The target is 2-amino-4-hydroxy-6-hydroxymethyldihydropteridine pyrophosphokinase, an enzyme of folate biosynthesis.

Target sequence: MIDVFLLLGSNLGDRKLLLNEAIERIEADVAPVLQASSVYETQSWGKTDAPDYLNQVLMLQTGLTAREVLRRILAIELLMGRRREEKWGSRTIDIDILFYGDAIIDEPDLKIPHPEMHKRRFTLEPLAELAPEFEHPGIKKNILRLKSELIDDLVVKKV

The binder is a 72-residue minibinder with two helices at the interface, and it starts as: SLLAELLKVERRFRRRQRDLAAVTERFSRHVKAQGGNPSAEDLQDFLNFVDFMREMMAMDQARIAELRRLRQ

The predicted pose of the binder on its target:
Amino acid sequence: MIDVFLLLGSNLGDRKLLLNEAIERIEADVAPVLQASSVYETQSWGKTDAPDYLNQVLMLQTGLTAREVLRRILAIELLMGRRREEKWGSRTIDIDILFYGDAIIDEPDLKIPHPEMHKRRFTLEPLAELAPEFEHPGIKKNILRLKSELIDDLVVKKV
Amino acid sequence: SLLAELLKVERRFRRRQRDLAAVTERFSRHVKAQGGNPSAEDLQDFLNFVDFMREMMAMDQARIAELRRLRQ
Repeated sequence: MIDVFLLLGSNLGDRKLLLNEAIERIEADVAPVLQASSVYETQSWGKTDAPDYLNQVLMLQTGLTAREVLRRILAIELLMGRRREEKWGSRTIDIDILFYGDAIIDEPDLKIPHPEMHKRRFTLEPLAELAPEFEHPGIKKNILRLKSELIDDLVVKKV
Repeated sequence: SLLAELLKVERRFRRRQRDLAAVTERFSRHVKAQGGNPSAEDLQDFLNFVDFMREMMAMDQARIAELRRLRQ
């Protein structure tokens, strides 16, 4: 069994309802959700018509490969819609893989750890709630340390 | 219990059937909106989704058959 951290994001419609539906579908199609962070809200710079983004981090354990996890979350995203676009008229949810155990994977459509996560407060805040001591396998710093080094000054708060 | 598990898998199978039908209908409306010519990316995304859902439903059907046999 491998520890997997996922980042959920929603900024359209009933955002909390969409996060909850994504969790249900992840439990059905990917793996049991062992921990879920609080929901965090980030201000949406330059987009006055869109609701602010909500983010939440999940921790799972699975026997699936990283490629199999990707395939399943892509199916959930398609079913529920994609970020900021009505792909075929559907709702929008984003699901990103942050970590797959201590693996480092760099393939055109699968990059683990997520290549931007260490630069993003909306990722590190909920992740630090669940796993402050978890070590990023590439950078060799734990999540709390990465968060302390952020230069991202966006406002991110629990909601 | 074997009955509780059977009912759980049957509900999951029916949900997946509905999901496949719903996404197929959305894609059909998308194709019409594009004048019958969806992008190669959209077509590939749809076909990948259909393949995944059919695989998951086949696994559900196999599990249902196994659970029914074990309850006999």

The site spans two target helices and a neighbouring loop. One helix presents Glu24, Arg25, Ala28 and Asp29. The other runs from the basic pair Arg71 and Arg72 to a hydrophobic patch of Ala75, Leu78 and Leu79, and the loop beyond it carries Lys87, Trp88 and Arg91.

All structures and binding effects here, however plausible, are computed rather than measured. Each candidate is made from the best design so far, the incumbent, and judged against it.

## Candidate 1: V23H/H30I

Both replacements fall in the binder's first helix, where Val23 rests against target Leu79 and Trp88, and His30 also lies against Trp88. The result is a large predicted loss, and the starting design stays. His23 keeps the valine's partners and hydrogen-bonds to the backbone of target Leu78 and Leu79, while binder Arg26 loses those same bonds. Ile30 still meets Trp88. A bulkier, more polar residue at 23 may displace Arg26, though the two replacements are not separated here.

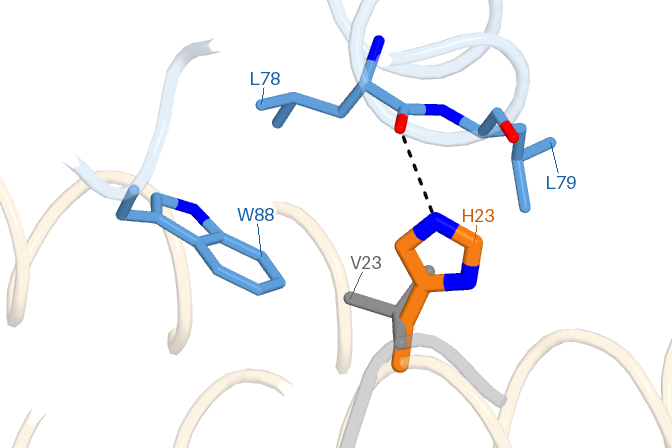
V23H beside target Leu78, Leu79 and Trp88, with the old side chain gray, the new one orange and target residues blue. In every panel, a dashed line is a polar contact in that particular model; a bond that most other predictions lack is treated as absent in the text.

## Candidate 2: D45E

Asp45, in the binder's second helix, forms a salt bridge with target Lys87. Lengthening it by one methylene is predicted to strengthen binding, and D45E is carried forward. Glu45 trades the lysine for a salt bridge with target Arg91, hydrogen-bonds to Trp88 and leans on Leu78. Since the charge is unchanged, the benefit probably comes from reach.

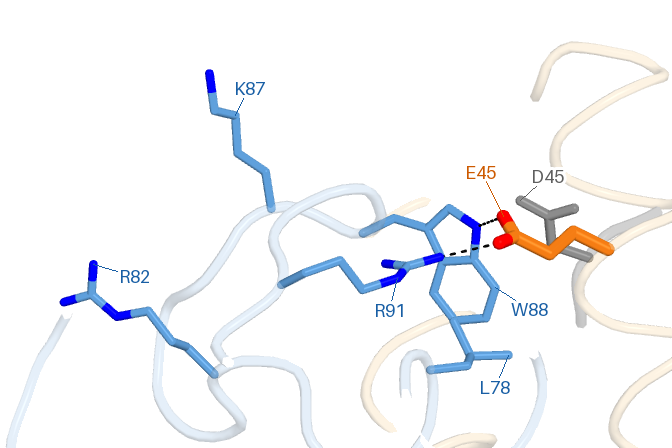
D45E with target Leu78, Lys87, Trp88 and Arg91.

## Candidate 3: F27M/H30I

Phe27 and His30, a turn apart on the binder's first helix, both touch target Trp88. Predicted binding is about the same, so the incumbent stands. Both new side chains still meet the tryptophan, and Ile30 also reaches target Glu86 and Lys87. This edge seems to accept different nonpolar shapes, which makes V23H the likelier culprit in the first candidate.

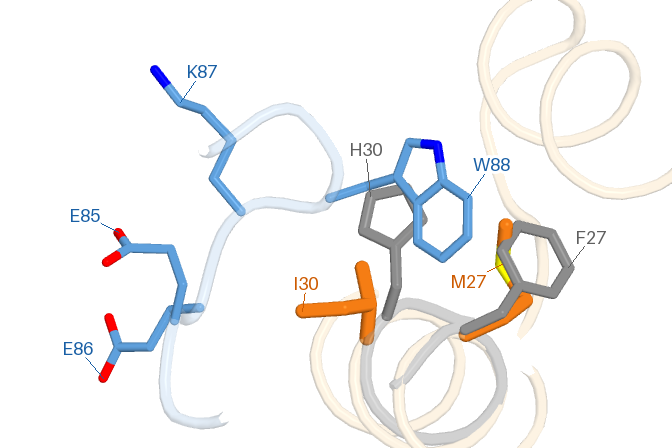
F27M/H30I alongside target Glu85, Glu86, Lys87 and Trp88.

## Candidate 4: R54F

Arg54 sits on the binder's second helix without a lasting target contact. Phenylalanine makes no real difference to the prediction and is not kept. It finds no steady partner either, and a large hydrophobic ring presumably has little to offer unless the target can bury it.

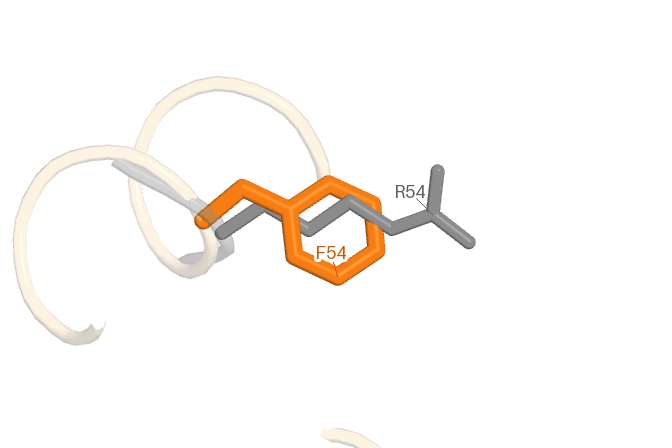
R54F, with no target residue near enough to draw.

## Candidate 5: R12L/E55D

Binder Arg12, on the first helix, has no steady partner, while Glu55, on the second, pairs with target Arg71. This candidate is expected to be a stronger binder and becomes the incumbent with both replacements. Leu12 only grazes target Ala28, Asp55 keeps the salt bridge, and binder Met56 gains contact with target Asp29. Removing a positive charge near an arginine-rich site might help, as might a shorter acid, but neither replacement can be credited alone.

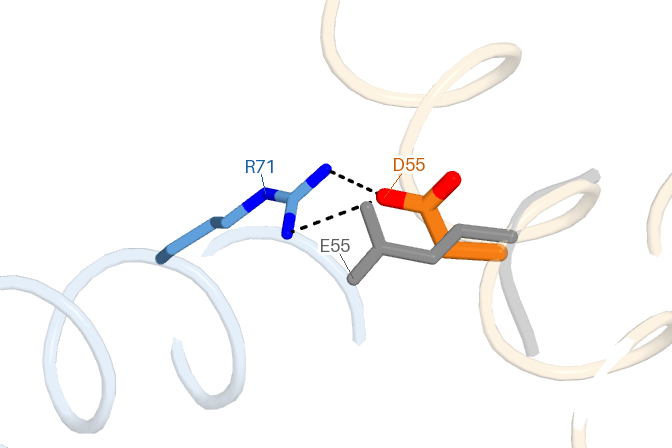
E55D opposite target Arg71.

## Candidate 6: F49Y

From the binder's second helix, Phe49 covers target Ala75, Leu78 and Leu79. Adding a hydroxyl leaves expected affinity essentially unchanged, and phenylalanine stays. Tyr49 covers the same patch, suggesting that the ring does the work and the hydroxyl is simply accommodated.

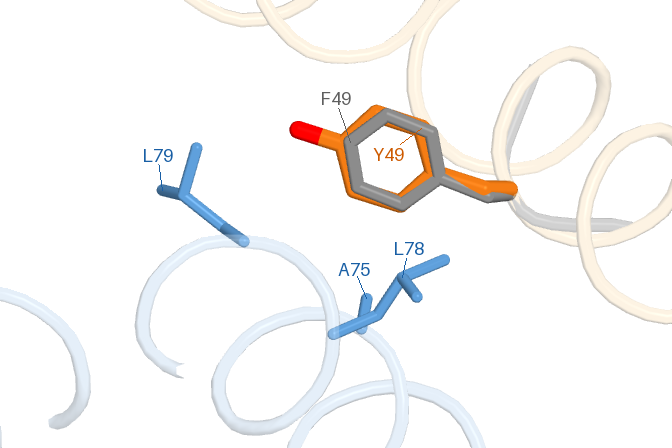
F49Y against target Ala75, Leu78 and Leu79.

## Candidate 7: D42A

Asp42, early in the binder's second helix, lies against target Trp88. Trimming it to alanine is predicted to be neutral, so the incumbent is retained. Ala42 hardly reaches the tryptophan. With several other binder side chains around that ring, this contact appears dispensable.

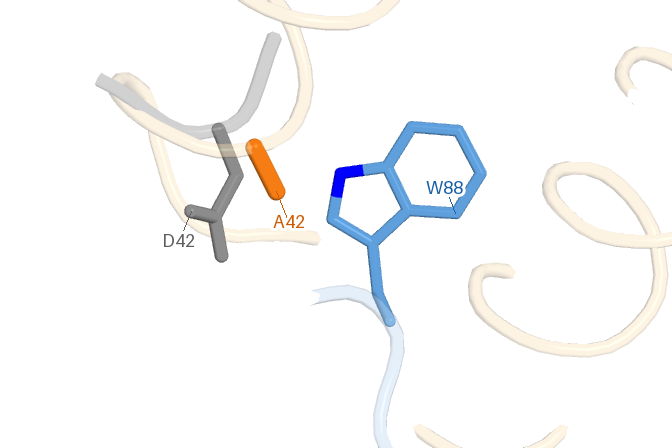
D42A next to target Trp88.

## Candidate 8: F52E

Phe52, on the binder's second helix, sits among target Asp29, Arg71, Arg72 and Ala75. Glutamate here is expected to enhance affinity, and F52E joins the incumbent. Glu52 still lies along both arginines and now forms salt bridges with them, while binder Asp55 gives up its bridge to Arg71. The ring occupied a largely charged neighbourhood, and an acid that complements the basic pair probably suits it better.

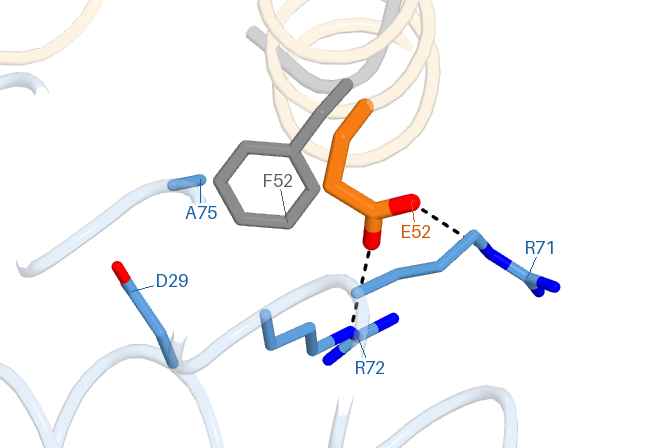
F52E among target Asp29, Arg71, Arg72 and Ala75.

## Candidate 9: D19E

On the binder's first helix, Asp19 makes a salt bridge with target Arg25 and touches Leu79. The longer acid is predicted to weaken binding sharply and is dropped. Glu19 retains both contacts, so they do not explain the size of the effect. Elsewhere, binder Arg15 comes away from target Arg25, and binder Glu45 loses its hydrogen bond to Trp88. The extra length may nudge the binder out of position where aspartate already spans the gap.

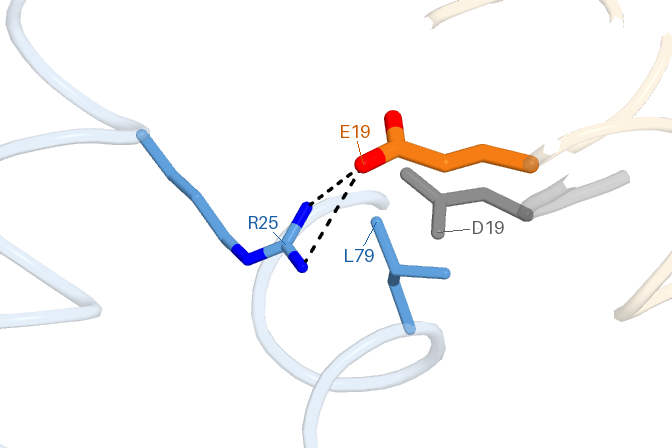
D19E with target Arg25 and Leu79.

## Candidate 10: R15N

Binder Arg15, a turn from Asp19, bridges to target Glu24 and lies against Arg25 despite their like charges. Asparagine is expected to hurt, and arginine stays. The short, neutral Asn15 holds no steady contact with the target. The salt bridge and packing apparently outweigh any repulsion between the two arginines.

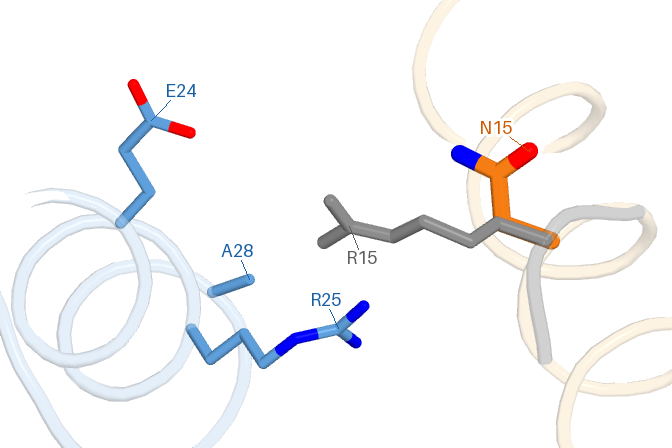
R15N near target Glu24, Arg25 and Ala28.

## Candidate 11: R29E

Arg29 belongs to the binder's first helix and has no regular partner on the target. Reversing its charge gives neither a predicted gain nor a loss, and the incumbent holds. Glu29 is equally unengaged, which suggests that adding negative charge is of little use without a basic partner in reach.

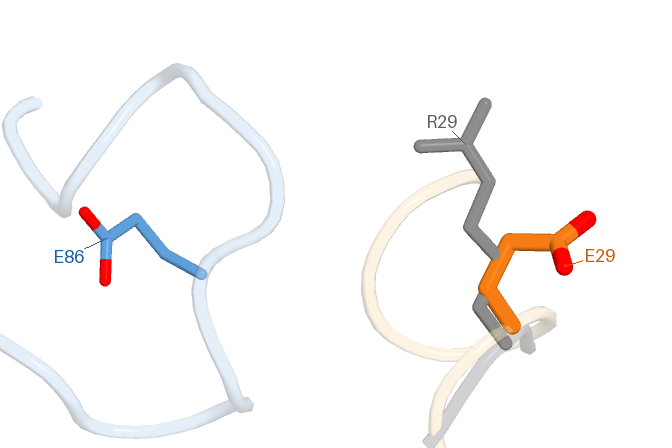
R29E in the vicinity of target Glu86.

## Candidate 12: E45Q

Binder Glu45 touches target Leu78 and Trp88, hydrogen-bonds to the tryptophan and pairs with Arg91. With the corresponding amide, predicted binding stays level, and glutamate is retained. Gln45 keeps the Leu78 contact and the hydrogen bond but has no salt bridge. The bridge to Arg91 is therefore unlikely to be the main source of the predicted gain from D45E.

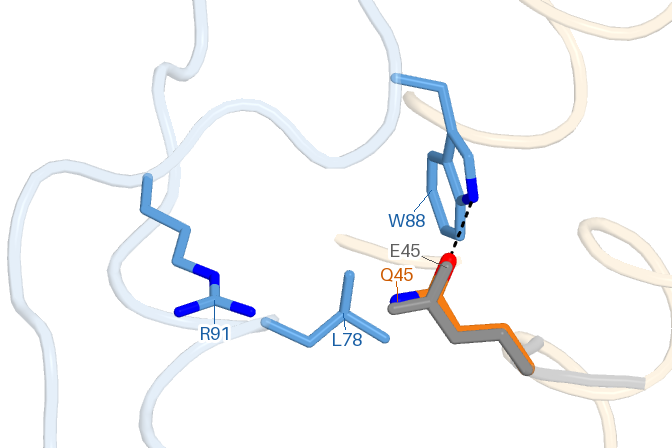
E45Q with target Leu78, Trp88 and Arg91.

## Candidate 13: F49Q

Glutamine replaces binder Phe49, the ring over target Ala75, Leu78 and Leu79. This candidate is expected to be a much weaker binder and is set aside. The complex cannot be modelled with confidence, so no new contacts can be trusted. A flexible polar amide is presumably a poor cover for a hydrophobic patch.

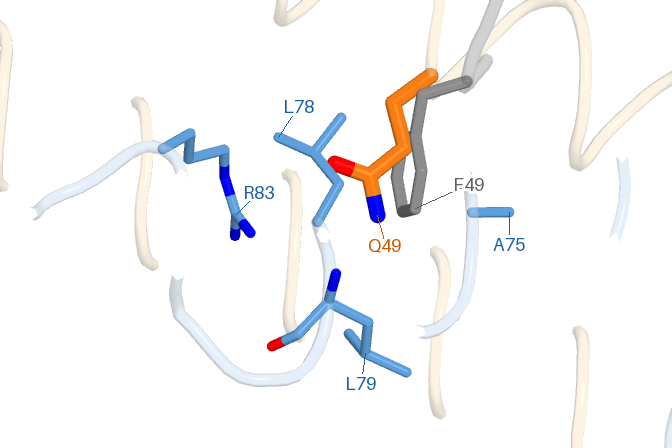
F49Q with target Ala75, Leu78, Leu79 and Arg83.

## Candidate 14: R26L

Arg26 reaches from the binder's first helix to hydrogen-bond with the backbone of target Leu78, and also contacts Gly81 and Trp88. Leucine is expected to reduce affinity, so the incumbent remains. Leu26 settles against target Arg82, Glu86, Lys87 and Trp88, but its side chain cannot donate a hydrogen bond. Binder Val23 also loses target Leu79, and binder Arg15 no longer rests on Arg25. The backbone bond may help position the helix in a way that packing on the loop cannot.

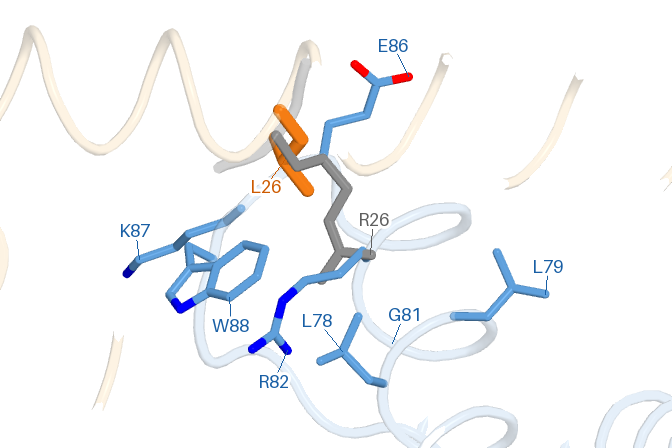
R26L amid target Leu78, Gly81, Arg82, Glu86, Lys87 and Trp88.

## Candidate 15: F49M

Methionine takes the place of binder Phe49 on target Ala75, Leu78 and Leu79. The predicted loss is large, and phenylalanine is kept. Met49 touches the same residues, although binder Arg15 loses its hold on target Glu24 and Arg25. Since tyrosine is tolerated and neither glutamine nor methionine is, the position seems to need a flat, rigid ring, with hydrophobicity alone falling short.

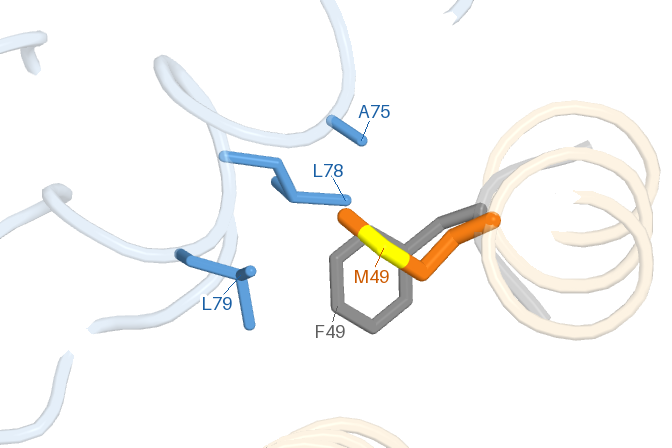
F49M over target Ala75, Leu78 and Leu79.

## Candidate 16: N37D

Asn37 lies in the loop between the binder's helices and makes no stable target contact. Expected affinity is much the same with aspartate, which is not carried forward. Asp37 also stays clear of the target, probably too far away for its charge to matter.

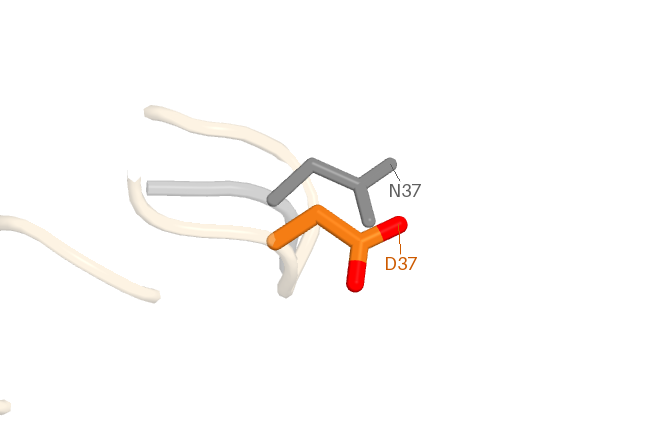
N37D, with no target residue close enough to show.

## Candidate 17: E45R

This replacement reverses the charge of binder Glu45, the partner of target Leu78, Trp88 and Arg91. No appreciable change in binding is predicted, and the incumbent stays. Arg45 loses both the salt bridge and the hydrogen bond, keeping only the contact with Leu78. Glutamate, glutamine and arginine all reach that leucine while aspartate does not, so length is the most consistent explanation at this position.

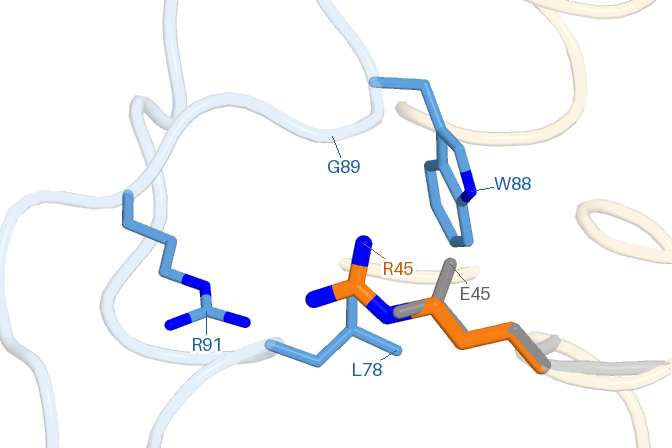
E45R beside target Leu78, Trp88, Gly89 and Arg91.

## What the target favors

The best design is candidate 8, which carries R12L/D45E/F52E/E55D. It is expected to be a much stronger binder than the start, and its interface is modelled with confidence.

Its sequence: SLLAELLKVERLFRRRQRDLAAVTERFSRHVKAQGGNPSAEDLQEFLNFVDEMRDMMAMDQARIAELRRLRQ

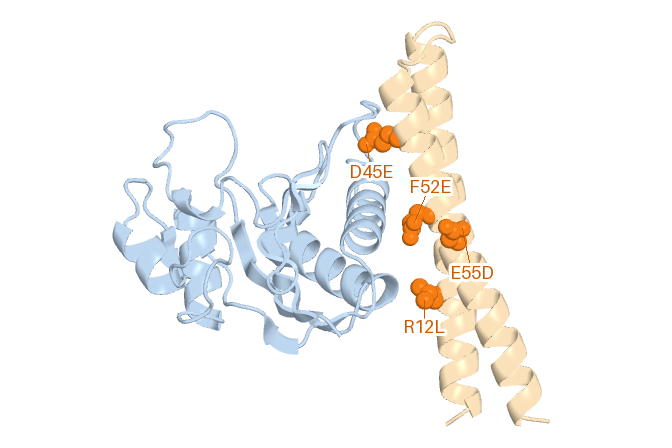
The final complex, with the target pale blue, the binder pale orange and side chains that differ from the start as orange spheres.

The predictions favor a hydrophobic centre with well-placed charges around it. At the centre, binder position 49 needs an aromatic ring, phenylalanine or tyrosine, over target Ala75, Leu78 and Leu79. Binder Val23 packs on the same leucines and is probably best kept small and nonpolar. Target Trp88 is surrounded by binder Phe27, His30, Asp42 and Phe46, of which the first three tolerate the replacements tried and the last is untested. Target Leu78 is best served by a backbone hydrogen bond from binder Arg26 and, apparently, by a side chain at 45 long enough to reach it, whatever its charge.

Around that centre, the predictions favor binder Glu52 against target Arg71 and Arg72, the short binder Asp19 against target Arg25, and binder Arg15 against target Glu24. Binder Leu12 and Asp55 are supported only as a pair, and the replacements at the non-contacting positions 29, 37 and 54 offer no predicted gain. The changes to avoid, on these predictions, are removing the ring at 49, lengthening the acid at 19, giving up the arginines at 15 and 26, and probably putting a bulky polar residue at 23.